Tuning a minibinder against a DUF2007 protein

The target, a DUF2007 domain-containing protein from Flavobacteriaceae: METSYTKVFTNSTIIVKRLQNILNERNIHSRVKSDKLPGYEITNFIDELFVLNEDLNKVQPIIEQYEKEINL

The starting design, an 89-residue minibinder: SSFYIIKITQKFKGIVMIFKMRVSEKEAIEIIENAIDLVKKFGGKKKLFKASLPFKNSKSTRIILTGKDKKLLGEPLTITIDVIKEKNQ

Co-folded model of the target and the binder:
């Protein structure tokens, strides 16, 4: 069975890391890809978070709540 | 248990991102440690300031982290973290 990932969240590296920790606490696997500046070898400090397609329904409400929490 | 208001200001190449959230002490420490690690990977140095109120109580902390990649001229990464202990009233 092939495992496929979907991008569900893009934000600063710090904010993405915290969301990944929240998902890990709930036993939801996630992968992070660091976005790069055009023409540069380094990160632009914006990361993309990917989850398994089978977890999309579980992750959506978690992300919605998290977005409210980070914009206090 | 105590909650904190943490404000994160990230500045890089003229882009400013600001986040404000209510977190536990454990979460605040994790956020600060992750920010330190990020700036250190970018070749940075830590700089820390404390805000003091007129009385001796120090309920807020400001951490300023600045890093500059050797290959990326001109623009530092700056992360400012303000941590304020939340008053439970």
């Amino acid at each position: 069975m092939e495992t496929s990932y979907t991008k569900v969240f893009t934000n600063s590296t710090i904010i993405v890391k915290r969301l990944q920790n929240i998902l890990n606490e709930r036993n939801i696997h996630s992968r992070v890809k660091s976005d790069k500046l055009p023409g540069y070898e380094i990160t632009n400090f914006i990361d993309e978070l990917f989850v398994l397609n089978e977890d999309l329904n579980k992750v959506q409400p978690i992300i919605e709540q998290y977005e409210k929490e980070i914009n206090l | 248990s105590s909650f904190y208001i943490i404000k994160i200001t990230q500045k890089f190449k003229g882009i400013v991102m600001i986040f404000k959230m209510r977190v536990s002490e454990k979460e605040a420490i994790e956020i600060i440690e992750n920010a330190i690690d990020l700036v250190k990977k970018f070749g940075g140095k830590k700089k820390l300031f404390k805000a003091s109120l007129p009385f001796k109580n120090s309920k807020s902390t400001r951490i300023i982290l600045t890093g500059k990649d050797k290959k990326l001229l001109g623009e530092p990464l700056t992360i400012t973290i303000d941590v304020i202990k939340e008053k439970n009233q």

The site on the target includes helical residues T13, I14, I15, K17, R18, E69 and I70, strand residues N11, S12 and I46, and loop residues I42 to F45, N71 and L72. All structures and binding effects here are computed estimates, untested by experiment. Every swap is in the binder, and each variant is built on and compared with the current lead, initially the starting design.

1. What do K20E, A35F, L77V and I79F do together? Predicted affinity falls sharply, and the model finds no reliable pose. The swaps reverse a charge beside target L72, shorten a side chain resting on target F45, and add aromatic rings near target I14. Crowding is plausible, but no single swap can be blamed.

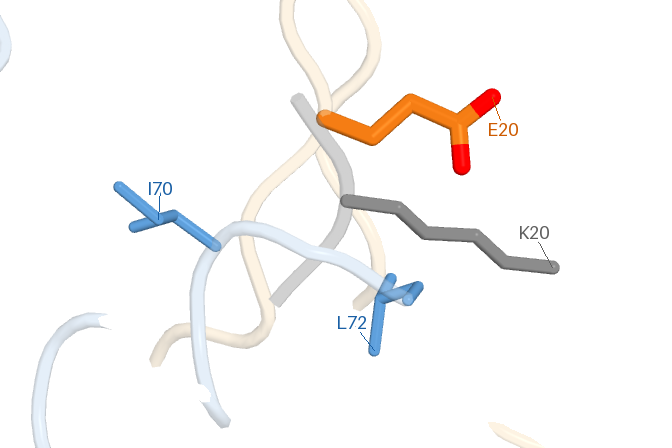
K20E beside target I70 and L72, with the old side chain gray, the new one orange and target residues blue. In every panel, a dashed line is a polar contact in that particular model; the text counts only contacts that most of the models share.

2. How about I5R with L77N? The pair is far less likely to bind, by the model, and has no dependable placement. Binder I5 only grazed target L72, while binder L77, on the fourth strand, lay against target F45. A polar asparagine may suit that ring poorly, though the new arginine could also be responsible.

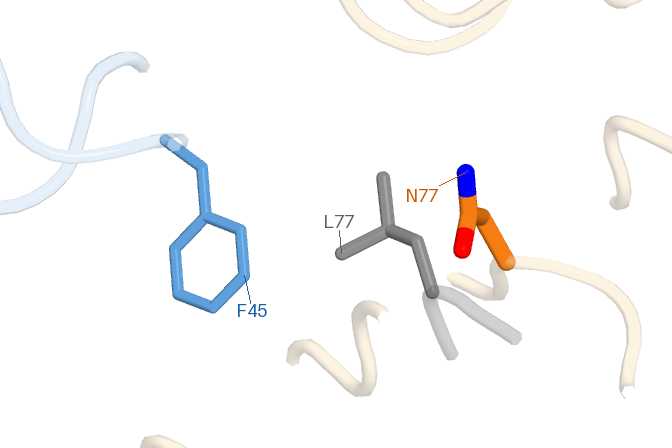
L77N next to target F45.

3. What happens with N34D alone? Predicted affinity rises, and this variant becomes the current lead. On the binder's helix, asparagine barely reached target K17 and N21. Aspartate is nearly the same size but negatively charged, and it packs against K17 and forms a salt bridge with it, the likely source of the gain. Binder Q10 also picks up a hydrogen bond to target S12, while some packing on target L37 and I42 is lost.

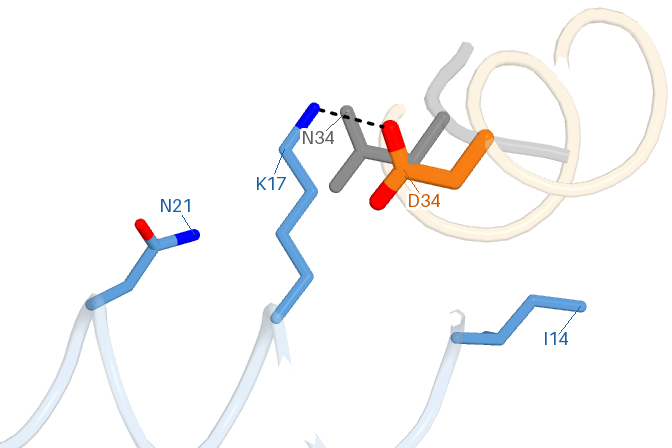
N34D among target I14, K17 and N21.

4. What does K20E do by itself? It is predicted to destabilize the complex, so the lead keeps lysine. Binder K20, on the second strand, makes backbone hydrogen bonds with target I70 and L72. Glutamate still packs on L72 but loses the backbone bond to it, and binder Q10 lets go of target S12. A negative charge may be unwelcome so near the target's E69 and chain end.

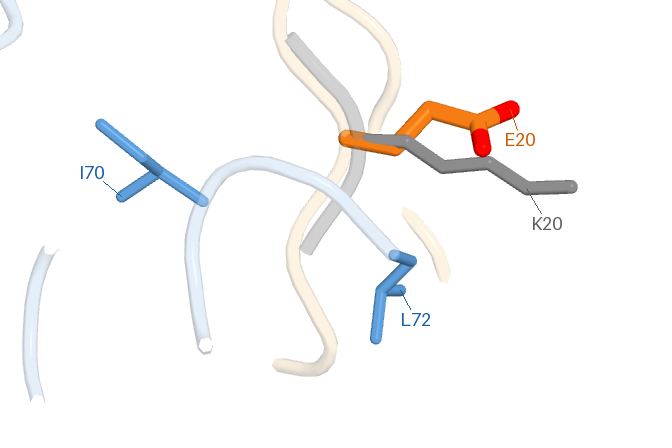
K20E alongside target I70 and L72.

5. What if the helix acids trade lengths, with E27D and D34E? This variant is predicted to bind more weakly and is dropped. Binder D27 keeps the salt bridge to target R18 and adds packing. Binder E34 still touches target K17 but loses its salt bridge, and the bond from binder Q10 to target S12 goes too. The extra methylene probably misplaces the charge at 34.

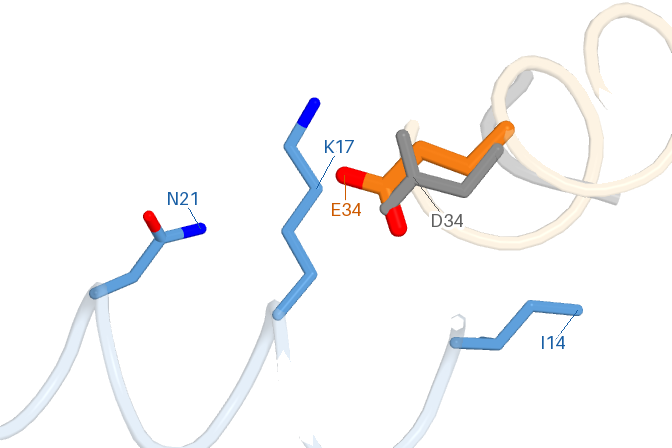
D34E near target I14, K17 and N21.

6. And E27D paired with I31L? The combination is predicted to stabilize the complex, and both swaps enter the lead. Binder D27 again packs on target R18 and pairs with its charge. Along the same helix, L31 only brushes target I14 and R18, whereas isoleucine packed on R18. The shorter acid may fit more snugly, which would point to D34E as the problem in variant 5, but neither swap here is tested alone.

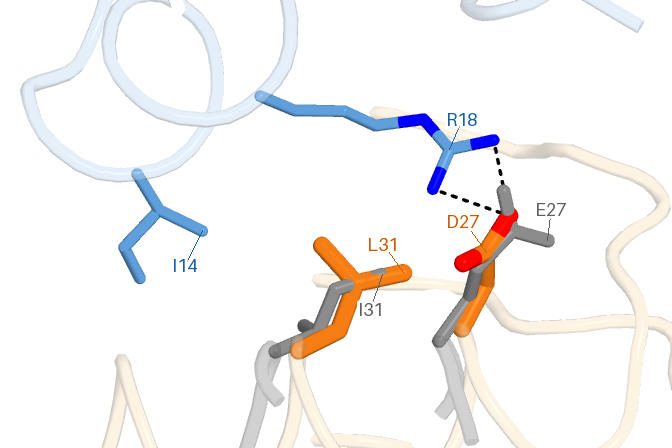
E27D and I31L facing target I14 and R18.

7. How do F12Y, M17L, L72M and L77F fare? Predicted affinity falls, and the lead stands. Binder Y12 keeps target N44 and F45 but loses L37, and binder L17 keeps target S12 but loses N11. In a binder loop, M72 gives up leucine's packing on target L37, Y40 and I42, while binder F77 stays on target F45. These conservative swaps thin the interface, which may explain the decline.

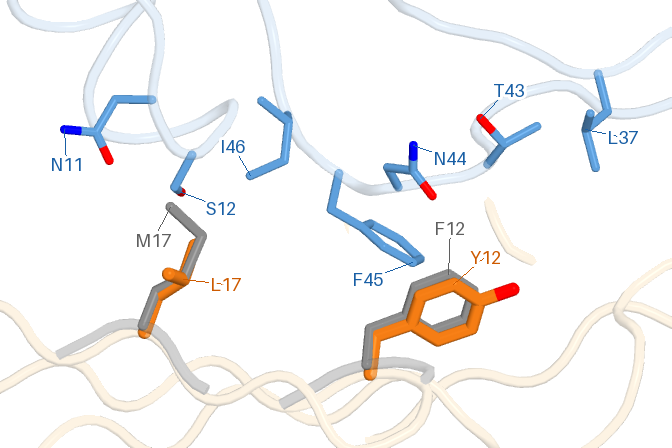
F12Y and M17L with target N11, S12, L37, N44 and F45.

8. What comes of I5L and L72D? Together they are predicted to be harmful, and neither is kept. Binder I5 had settled against target L72, and binder L72 against target L37, Y40 and I42. Neither replacement holds a steady contact. The lost hydrophobic packing seems to outweigh a new contact between binder M21 and target I15.

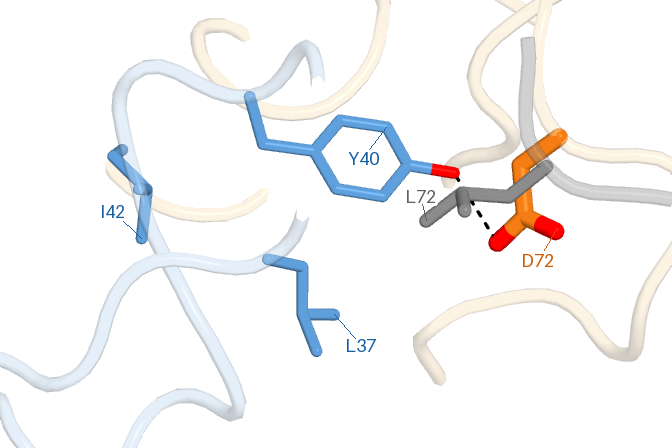
L72D near target L37, Y40 and I42.

9. What about Q10I, F12G, F19Y and L72D? The variant is predicted to bind more tightly and takes over as lead with all four swaps. On the second strand, binder Y19 keeps phenylalanine's packing on target N11, I15 and I70 and adds hydrogen bonds to N11 and S12, as its hydroxyl allows. On the first strand, binder I10 trades glutamine's hydrogen bonds for packing on target F45.

Binder G12, however, gives up its packing on target L37, N44 and F45, and binder D72 again has no steady partner. Y19 and I10 look like the useful changes, though neither is isolated. Evidently a design can advance without the hydrophobic contacts at binder position 72.

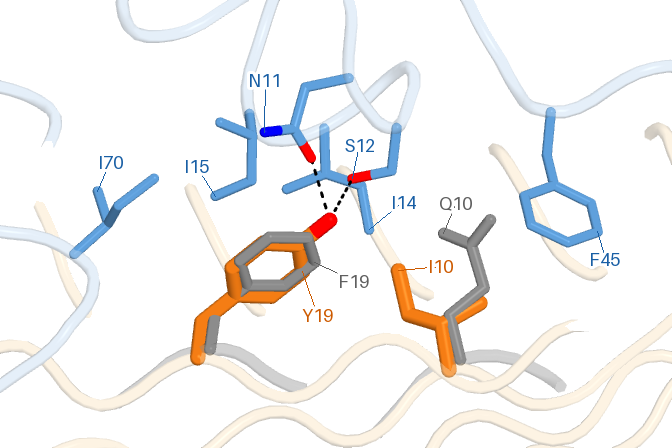
F19Y and Q10I with target N11, S12, I15, F45 and I70.

10. What is the effect of V23E? Predicted affinity drops steeply, with no credible pose, and valine stays. Binder V23, on the second strand, only skimmed target R18, so the contacts don't explain the loss. An acid might seem a natural partner for arginine, but glutamate may disturb the strand or crowd binder D27, which already serves R18.

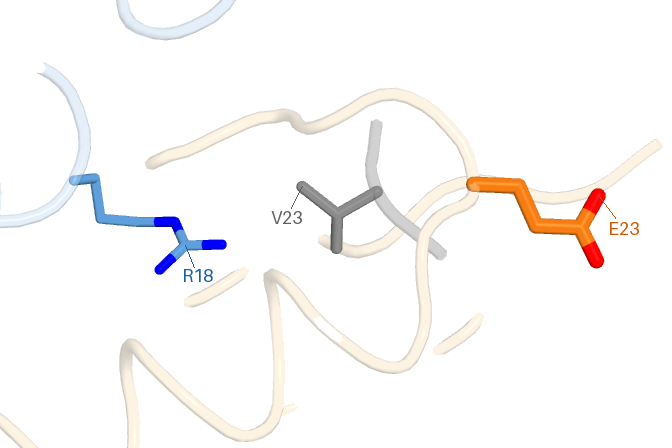
V23E close to target R18.

11. How does the lead respond to K20S, M21L, K41R and F42L? The set is predicted to be very harmful and is discarded. The binder shifts position. Its S20 keeps the backbone bonds but stops packing on target L72, and its L21 holds target I70 but loses I15. On the binder's helix, L42 leaves target F45 for N44, and R41 is as peripheral as lysine was. Weaker packing at several spots is a likely cause.

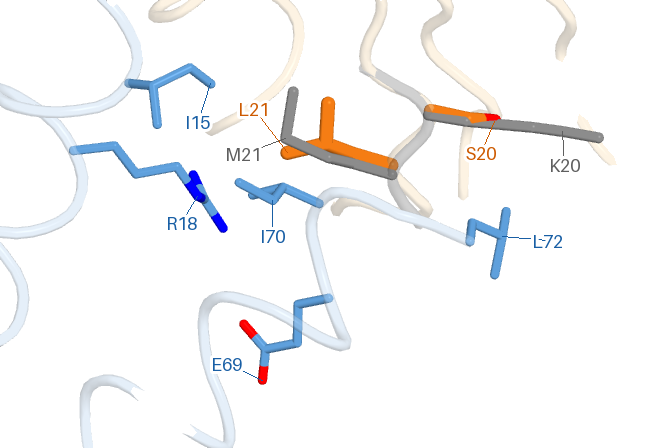
K20S and M21L by target I15, I70 and L72.

12. What do M21L and A35G bring? The model rates binding far less likely and cannot place the binder with confidence, so the lead is unchanged. Flexible binder M21 spanned target I15 and I70, which branched leucine may struggle to do, as in variant 11. Binder A35 hardly met target I14, but glycine could loosen its helix.

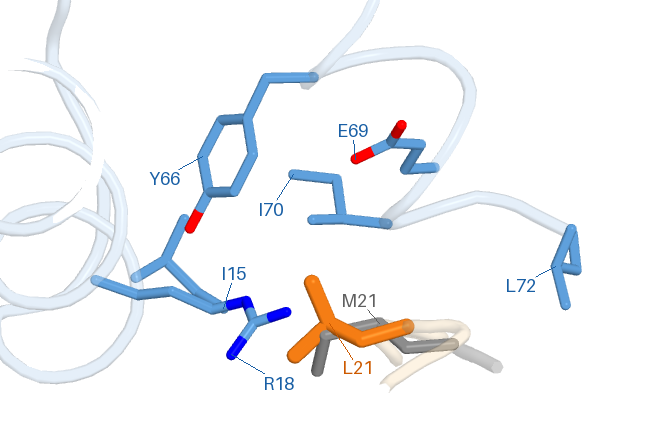
M21L near target I15, R18 and I70, with the variant overlaid on the earlier design's pose.

13. What does the single swap L77E do? Predicted affinity falls, and leucine is retained. The binder moves, and its E77 leaves target F45 to pack on Y40, I42 and T43 and hydrogen-bond with that loop. It also lands near the like charge of target E41, as binder D27 does with target E25, and binder I10 loses F45 too. The new polar contacts apparently cannot repay that repulsion and lost packing.

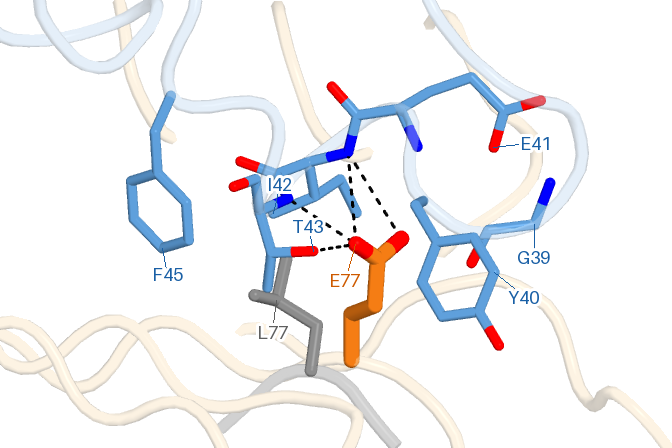
L77E with target Y40, E41, I42, T43 and F45.

14. Where do I18H, K20F, R22L and D34F take the design? It is predicted to bind much more weakly, lacks a trustworthy pose and is set aside. Binder I18 and R22 had only glancing contacts near the target's chain end, but binder K20 paired with the backbone there. Phenylalanine at 34 cannot form the salt bridge to target K17, one plausible cost among several.

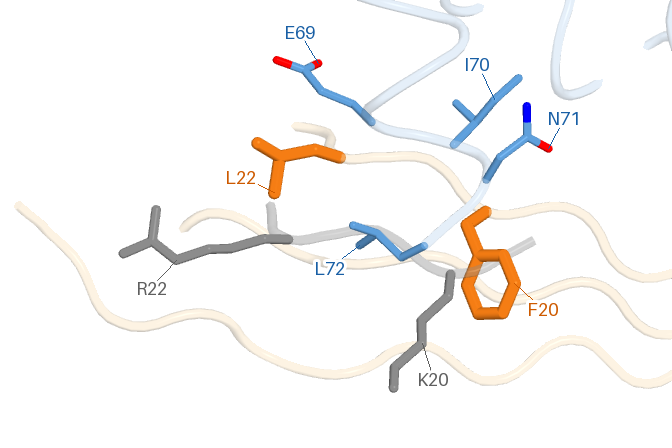
K20F and R22L beside target E69, I70, N71 and L72.

15. How do Y19M, D27R, D34H and F42W work out? They are predicted to destabilize the complex severely, leaving no convincing pose, and the lead holds. The swaps remove the hydroxyl by target N11 and S12, put a positive charge opposite target R18, take the acid from target K17 and enlarge the ring on target F45. Any of these could contribute.

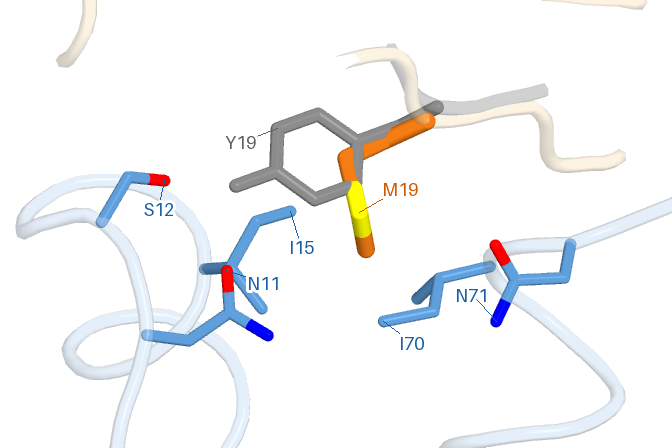
Y19M near target N11, S12, I15 and I70, with the variant superimposed on the earlier design's pose.

16. What follows from I15V, D27N, D34R and L38F? Predicted affinity plunges, no reliable pose emerges, and none is adopted. The binder loses the acids that paired with target K17 and R18, and its R34 would probably repel K17. Binder I15 and L38 both rested on target F45, so resizing them may also spoil the fit.

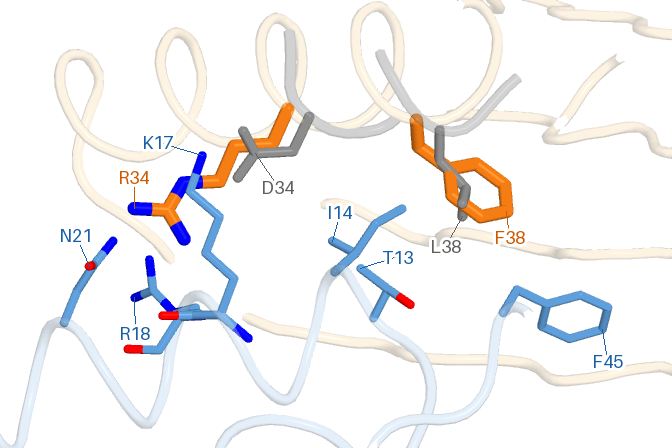
D34R and L38F near target I14, K17, R18 and F45, with the variant placed on the earlier design's pose.

17. And Y19I with L38M? This pair is far less likely to bind, by the model, which offers no firm pose, so the lead stays. Isoleucine has neither the ring that packed on target I15 and I70 nor a hydroxyl for target N11 and S12. Methionine may also fit against target I14 and F45 less well than binder L38 did.

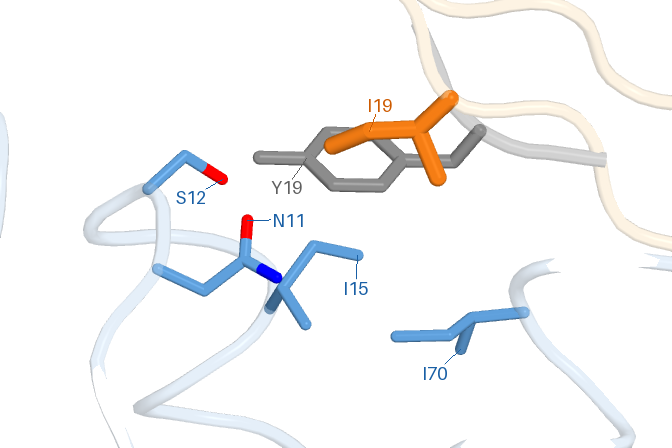
Y19I among target N11, S12, I15 and I70.

The best design is variant 9, which carries Q10I, F12G, F19Y, E27D, I31L, N34D and L72D. It has a confidently modeled interface and is predicted to bind much more tightly than the start.

Its sequence: SSFYIIKITIKGKGIVMIYKMRVSEKDAIELIEDAIDLVKKFGGKKKLFKASLPFKNSKSTRIILTGKDKKDLGEPLTITIDVIKEKNQ

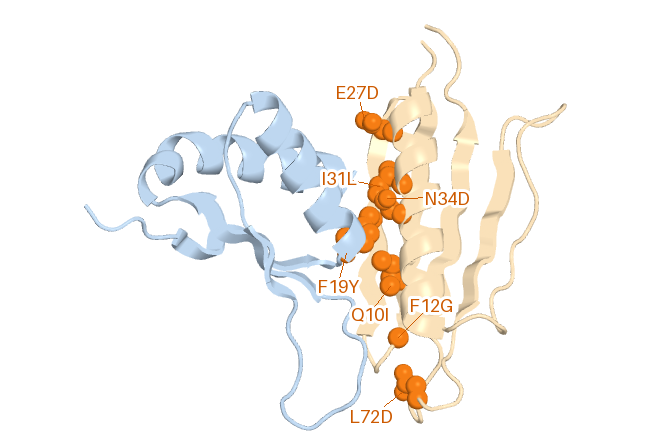
The whole final complex, with the target pale blue, the binder pale orange and side chains that differ from the start as orange spheres.

The predictions favor a binder that surrounds target F45 with hydrophobic side chains, here I10, I15, L38, F42 and L77, with L38 also covering target I14. On the binder's second strand, they favor tyrosine at 19 for target N11, S12, I15 and I70, lysine at 20 with its backbone bonded to target I70 and L72, and methionine at 21 across target I15 and I70. On the helix, they favor aspartates at 27 and 34, facing target R18 and K17.

Single swaps argue against glutamate at binder positions 20, 23 and 77. With less certainty, because the swaps came in groups, the predictions also discourage lengthening or removing the acid at 34, placing positive charges opposite target K17 and R18, and putting nonaromatic side chains at binder position 19.